User: The site on this YlxR domain-containing protein is crowded with arginines. What does that ask of an antibody Fv?

Target: MDPVRTCIGCRSRAPRSSLLRVVAQQSRVLADTSAVLPGRGAWLHPTLECLRLAQRRRAFGRALRVTGELDTSDLENRLNG

Starting Fv: VH: QVQLQQSGAELARPGASVKLSCKASGYTFTDYFINWVKQRTGQGLEWIGEIYPGDGVTYYNEKFKGKATLTADKSSSTAYMQLSSLTSEDSAVYFCTREPAVDDDDIDDREYWGQGTLVTVSA VL: QAVVTQESALTTSPGETVTLTCRSSTGASLKYMGVNWVQEKPDHLFTGLIGGTSNRAPGVPARFSGSLIGDKAALTITGAQTEDEAIYFCALDTPSLTVFGGGTKLTVL

Advisor: It must accommodate positive charge on long, flexible side chains, whose tips can pair with carboxylates and whose stems offer packing surface. All structures and effects here are computed from predicted complexes, not measured. Numbering is sequential along each chain; binder residues carry VH or VL, and unprefixed residues are the target's.

User: Assume VH E50N in CDR-H2 and VH E99Y, P100R and D103E in CDR-H3 are introduced. Is binding predicted to drop?

Advisor: No, it is predicted to stay level. VH N50 and VH Y99 give up salt bridges to R56, R11 and R57, and VH R100 loses a backbone hydrogen bond to R11. VH E103 trades packing on I8 for a bridge to R62, while VH D104 reaches R40, perhaps compensating. The starting design remains the parent sequence.

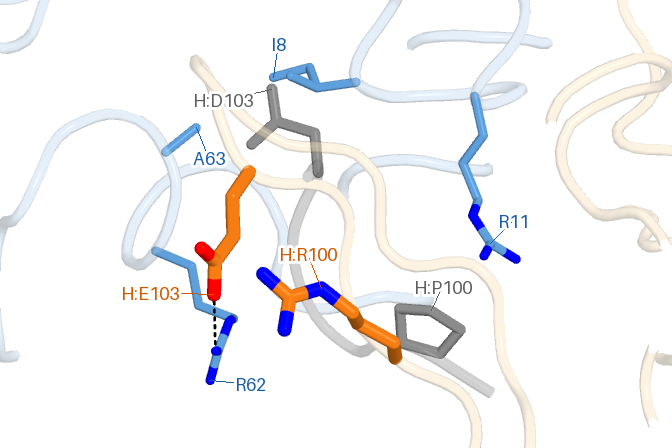
VH D103E and P100R near I8, R11 and R62, with old side chains gray, new ones orange and target residues blue. Here and below, any dashes link polar atoms that lie close in one sampled model; only those that persist from model to model count as bonds in the text.

User: Would a variant with VH D31W in CDR-H1 and VH V57W in CDR-H2 outcompete the parent sequence?

Advisor: Plausibly not; the predictions look evenly matched. VH W31 drops the R62 salt bridge, and VH W57 lies against R58 as valine does. The extra bulk finds no new partner, and neither change stays.

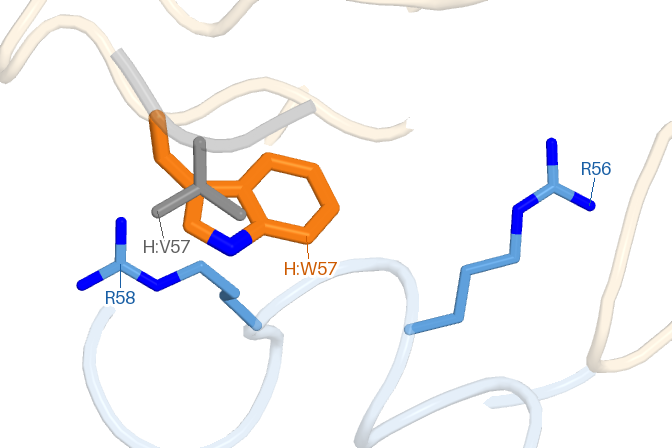
VH V57W with R56 and R58.

User: True or false: VL G52S in CDR-L2 would favor binding.

Advisor: False; predicted binding is unaffected. Glycine only grazes the target, whereas serine packs against R11 and hydrogen-bonds to its backbone. VL N55 loses its own bond to that backbone, so this looks like an even exchange. Glycine stays.

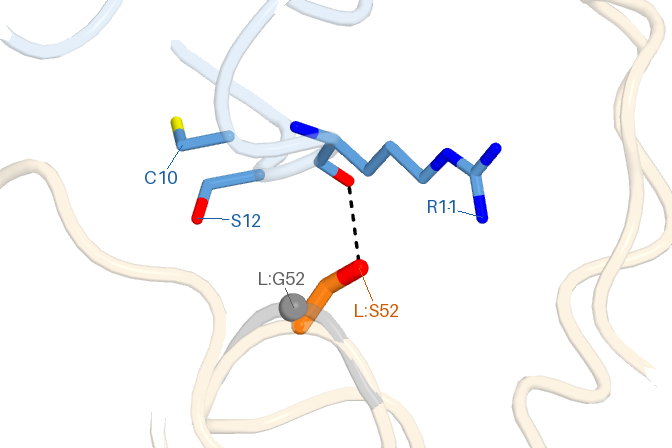
VL G52S with C10, R11 and S12.

User: Would VL D93E in CDR-L3 strengthen the grip?

Advisor: Yes, it strengthens predicted binding. Aspartate bridges to R57, while glutamate, one methylene longer, reaches R56 too. VH E50 also engages R57, and a repulsive approach between VH R110 and R56 disappears. Better charge pairing probably outweighs some lost contact with R11. This becomes the parent sequence.

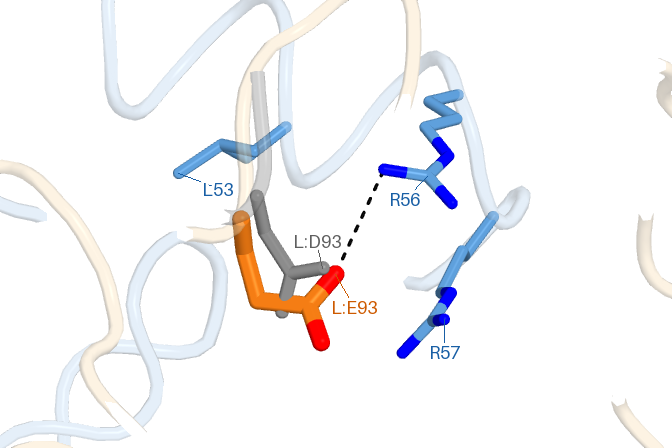
VL D93E with R56 and R57.

User: Assume VH F33I is introduced in CDR-H1. Is binding predicted to drop?

Advisor: No, it is predicted to hold steady. Phenylalanine rests on R57 and R62, isoleucine only on R57, but VH D31 and VH E99 gain polar contacts with R62. The ring seems dispensable, though the change is not adopted.

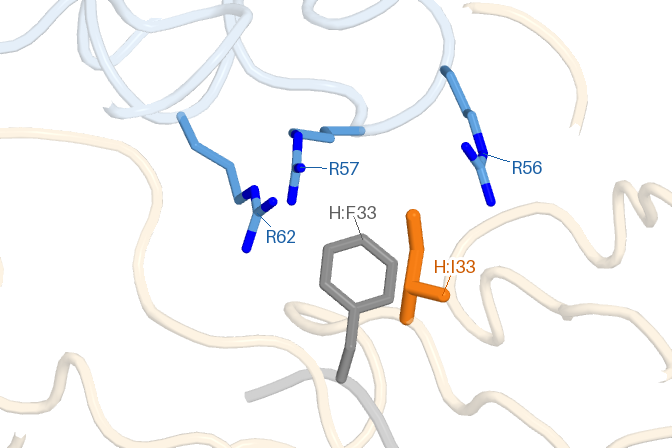
VH F33I with R57 and R62.

User: Would VH A101G with D103S, both in CDR-H3, outcompete the parent sequence?

Advisor: Yes, the predictions suggest so. The backbone hydrogen bond from VH position 101 moves from R62 to R11, and VH S103 nestles against A63 where aspartate makes little contact. Smaller residues may let the loop settle better, though their contributions cannot be separated. Both carry forward.

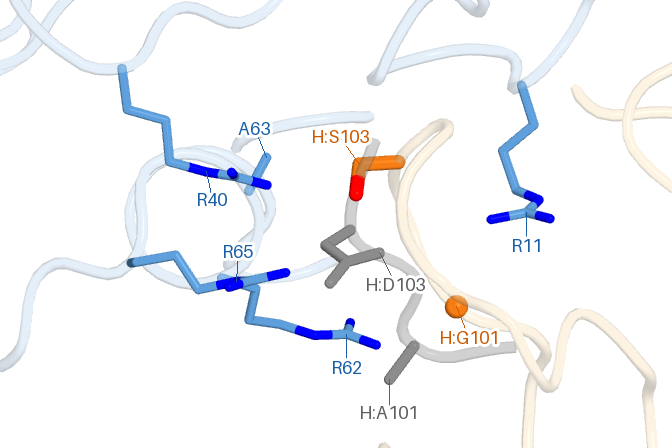
VH D103S and A101G with R11, R62 and A63.

User: True or false: VH F33I and P100F, with VL Y32F in CDR-L1 and VL T53A in CDR-L2, would favor binding.

Advisor: True, as predicted. VH I33 keeps R57 but leaves R58, and VL F32 keeps H45, T47 and C50 but leaves E49. VH F100 loosens its contact with R11, and VL A53 just brushes S12. The gains appear elsewhere: VH V102 packs against R11, VH D104 bridges to R40, and VH D105 hydrogen-bonds to T6. A reseated CDR-H3 may explain the improvement, but no single change can claim it. All four enter the parent sequence.

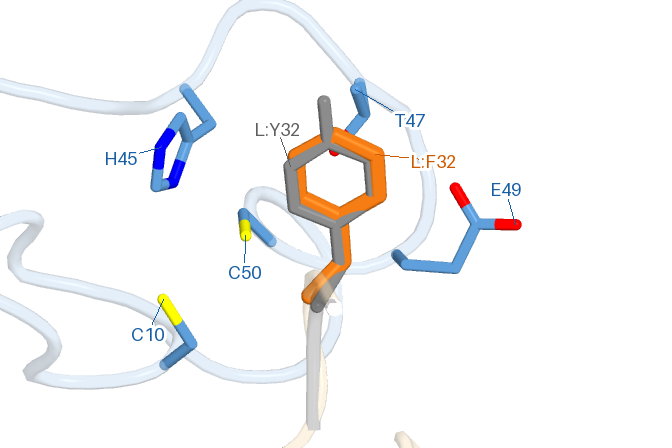
VL Y32F with H45, T47, E49 and C50.

User: Would VL F32Y with E93D strengthen the grip?

Advisor: No, the predicted grip weakens. Both restored residues keep their positions' current partners, so direct contacts explain little. However, VH R110 again approaches R56, and the bridges from VH E50 to R57 and VH D104 to R40 vanish. This fits the earlier preference for glutamate, without excluding a role for tyrosine. The parent sequence stands.

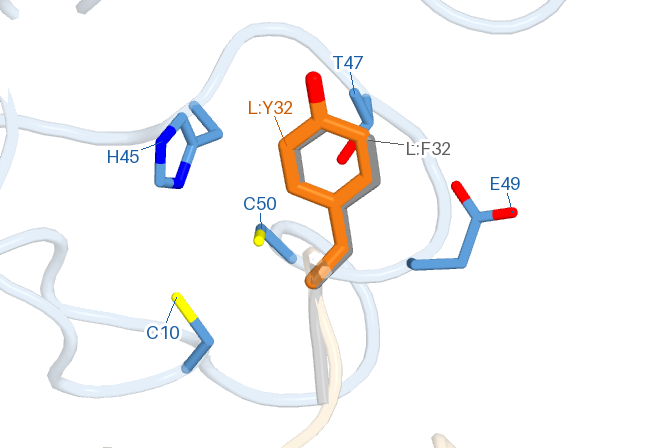
VL F32Y with H45, T47 and C50.

User: Assume VH D55G in CDR-H2 and VL E93G are introduced. Is binding predicted to drop?

Advisor: Yes, it is predicted to drop. Glycines cannot replace the salt bridges from VH D55 to R58 and VL E93 to R57, and CDR-H3 also loses contacts with R40 and T6. Removing carboxylates from this cationic patch is a likely cause, and both acids stay.

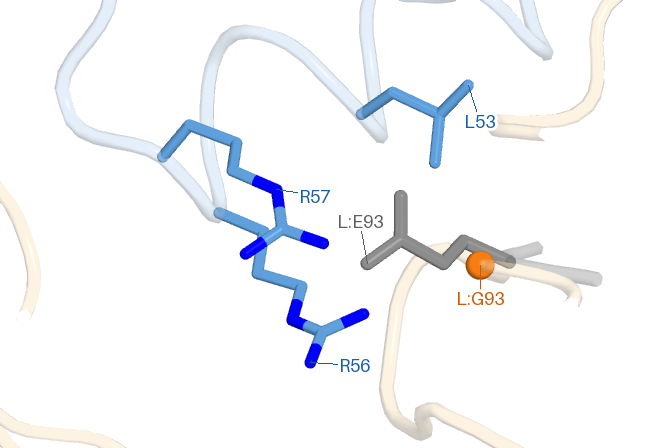
VL E93G with L53, R56 and R57.

User: Would VL M33F in CDR-L1 outcompete the parent sequence?

Advisor: No, it is predicted to lose. Methionine skims C10, S12 and L53; phenylalanine packs against E49, while VH E50 loses its bridge to R57. The rigid ring may disturb that pairing indirectly. Methionine stays.

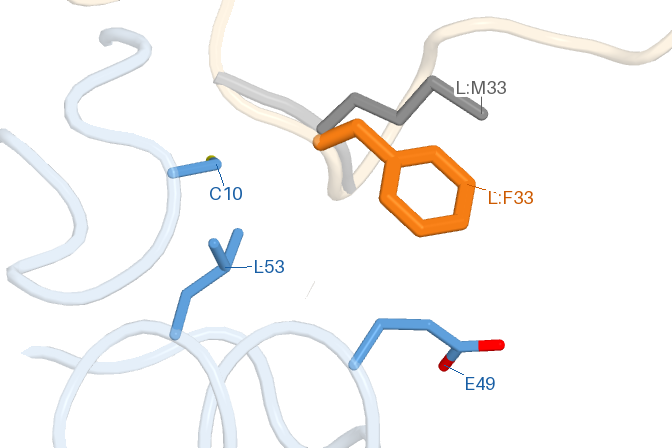
VL M33F with C10, E49 and L53.

User: True or false: VH E50D, VH D105I in CDR-H3, VL M33E and VL S54P in CDR-L2 would together favor binding.

Advisor: False; they strongly disfavor predicted binding. The shorter VH D50 holds R56 but misses R57. VH I105 abandons aspartate's packing on R5 and T6 and its hydrogen bonds to T6 and R13, and neighboring acids release R40 and R13. VL E33 remains peripheral, while VL P54 packs against S12 and R13. Losing the polar network plausibly matters, though no change is isolated. None is kept.

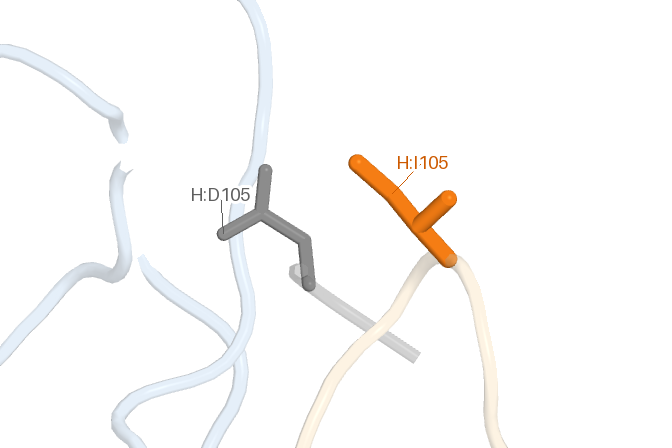
VH D105I, with the old binder laid onto the new pose and no target residue close enough to draw.

User: Would VH E50I and D55E, with VL G34Y in CDR-L1 and VL P95R in CDR-L3, strengthen the grip?

Advisor: No, the variant is predicted to fare far worse, and its placement is too uncertain to read new contacts. In the parent sequence, which stands, VH E50 and VH D55 pair with R56, R57 and R58, VL G34 lies near C10 and L53, and VL P95 rests on E49 and R52. Lost charge pairing, crowding and repulsion from R52 are all possible causes.

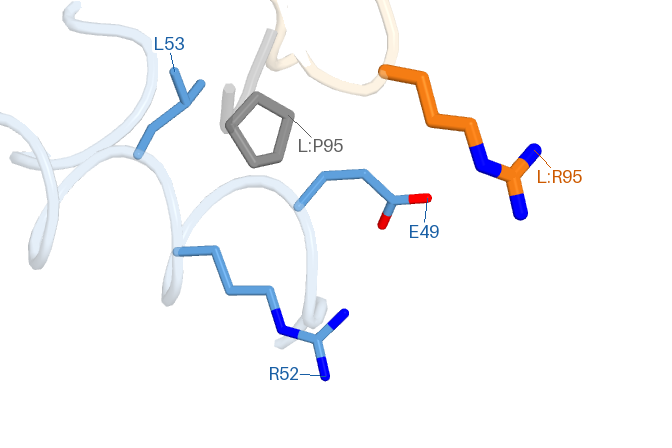
VL P95R with E49, R52 and L53, the variant laid onto the earlier design's pose.

User: Assume VL S54Y is introduced. Is binding predicted to drop?

Advisor: Yes, predicted binding falls. Serine hardly meets R13; tyrosine packs against S12, but VH D105 loses hydrogen bonds to T6 and R13, and VH D106 loses its R13 bridge. The ring may displace CDR-H3 from this strand region. Serine stays.

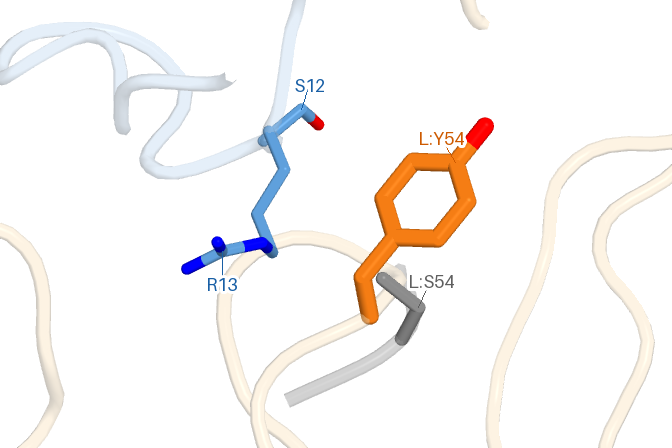
VL S54Y with S12 and R13.

User: Would VL F32H outcompete the parent sequence?

Advisor: No, it would plausibly lose, by the predictions. Histidine keeps H45 and C50 but misses T47, and VH D105 loses a hydrogen bond to R13. A smaller, more polar ring seems to cover this patch less well, so phenylalanine stays.

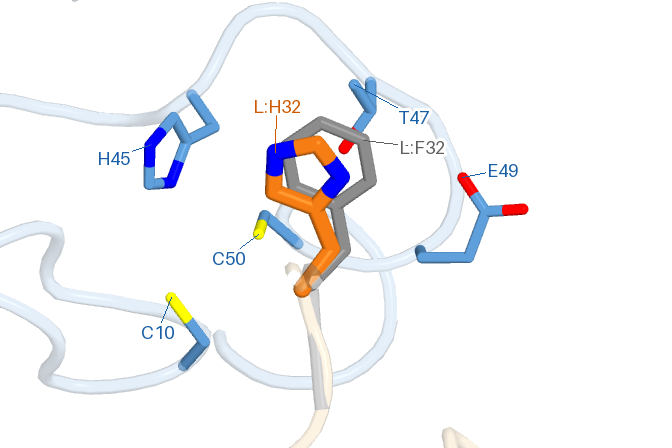
VL F32H with H45, T47 and C50.

User: True or false: VH V57L and F100T, with VL A53L and S54A, would favor binding.

Advisor: False; predicted binding falls sharply and the pose shifts. VH L57 and VL L53 turn glancing contacts into packing on R58 and R13. VH T100 grazes R65 instead of R11, and VL A54 loses touch with the target. CDR-H3 gives up contacts with R11, R40 and T6, which the new packing apparently cannot offset. The cause cannot be assigned to one change, and none is kept.

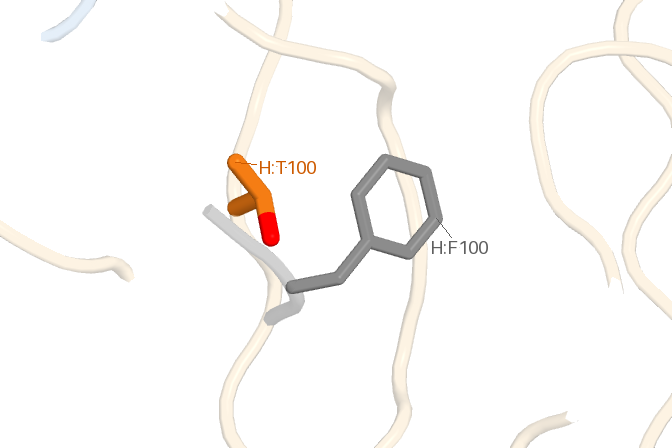
VH F100T, with the old binder laid onto the new pose and no target residue close enough to draw.

User: Which design is best overall, and what does this target want?

Advisor: The best carries VH F33I, P100F, A101G and D103S with VL Y32F, T53A and D93E. It is predicted to bind far better than the start, with a confidently modelled interface.

Final Fv: VH: QVQLQQSGAELARPGASVKLSCKASGYTFTDYIINWVKQRTGQGLEWIGEIYPGDGVTYYNEKFKGKATLTADKSSSTAYMQLSSLTSEDSAVYFCTREFGVSDDDIDDREYWGQGTLVTVSA VL: QAVVTQESALTTSPGETVTLTCRSSTGASLKFMGVNWVQEKPDHLFTGLIGGASNRAPGVPARFSGSLIGDKAALTITGAQTEDEAIYFCALETPSLTVFGGGTKLTVL

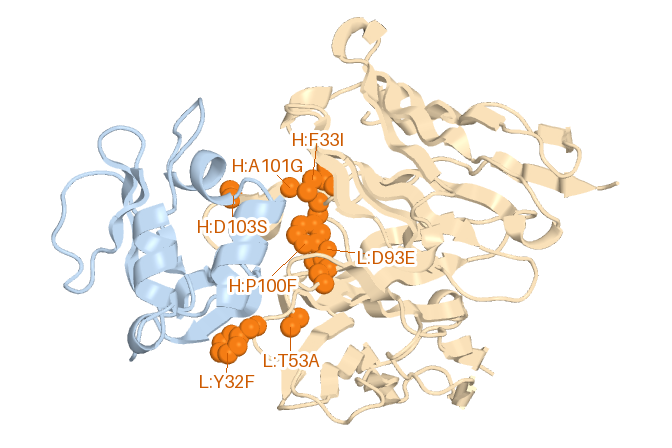
The final complex, target pale blue and binder pale orange, with changed side chains as orange spheres.

The predictions favor carboxylates that reach the arginines: glutamates at VH 50 and VL 93 for R56 and R57, VH D55 for R58, and VH E99 for R11 and R62. In CDR-H3, VH D104 and VH D106 pair with R40 and R13, while VH D105 hydrogen-bonds to T6 and R13. Charge alone is not enough, since the small, neutral VH G101 and VH S103 are favored as a pair. Phenylalanine at VL 32 suits the H45, T47 and C50 patch.

The predictions argue against shortening VL E93, stripping the paired acids, placing histidine at VL 32, or adding aromatic bulk at VL 33 or VL 54, where new packing comes with lost polar contacts elsewhere.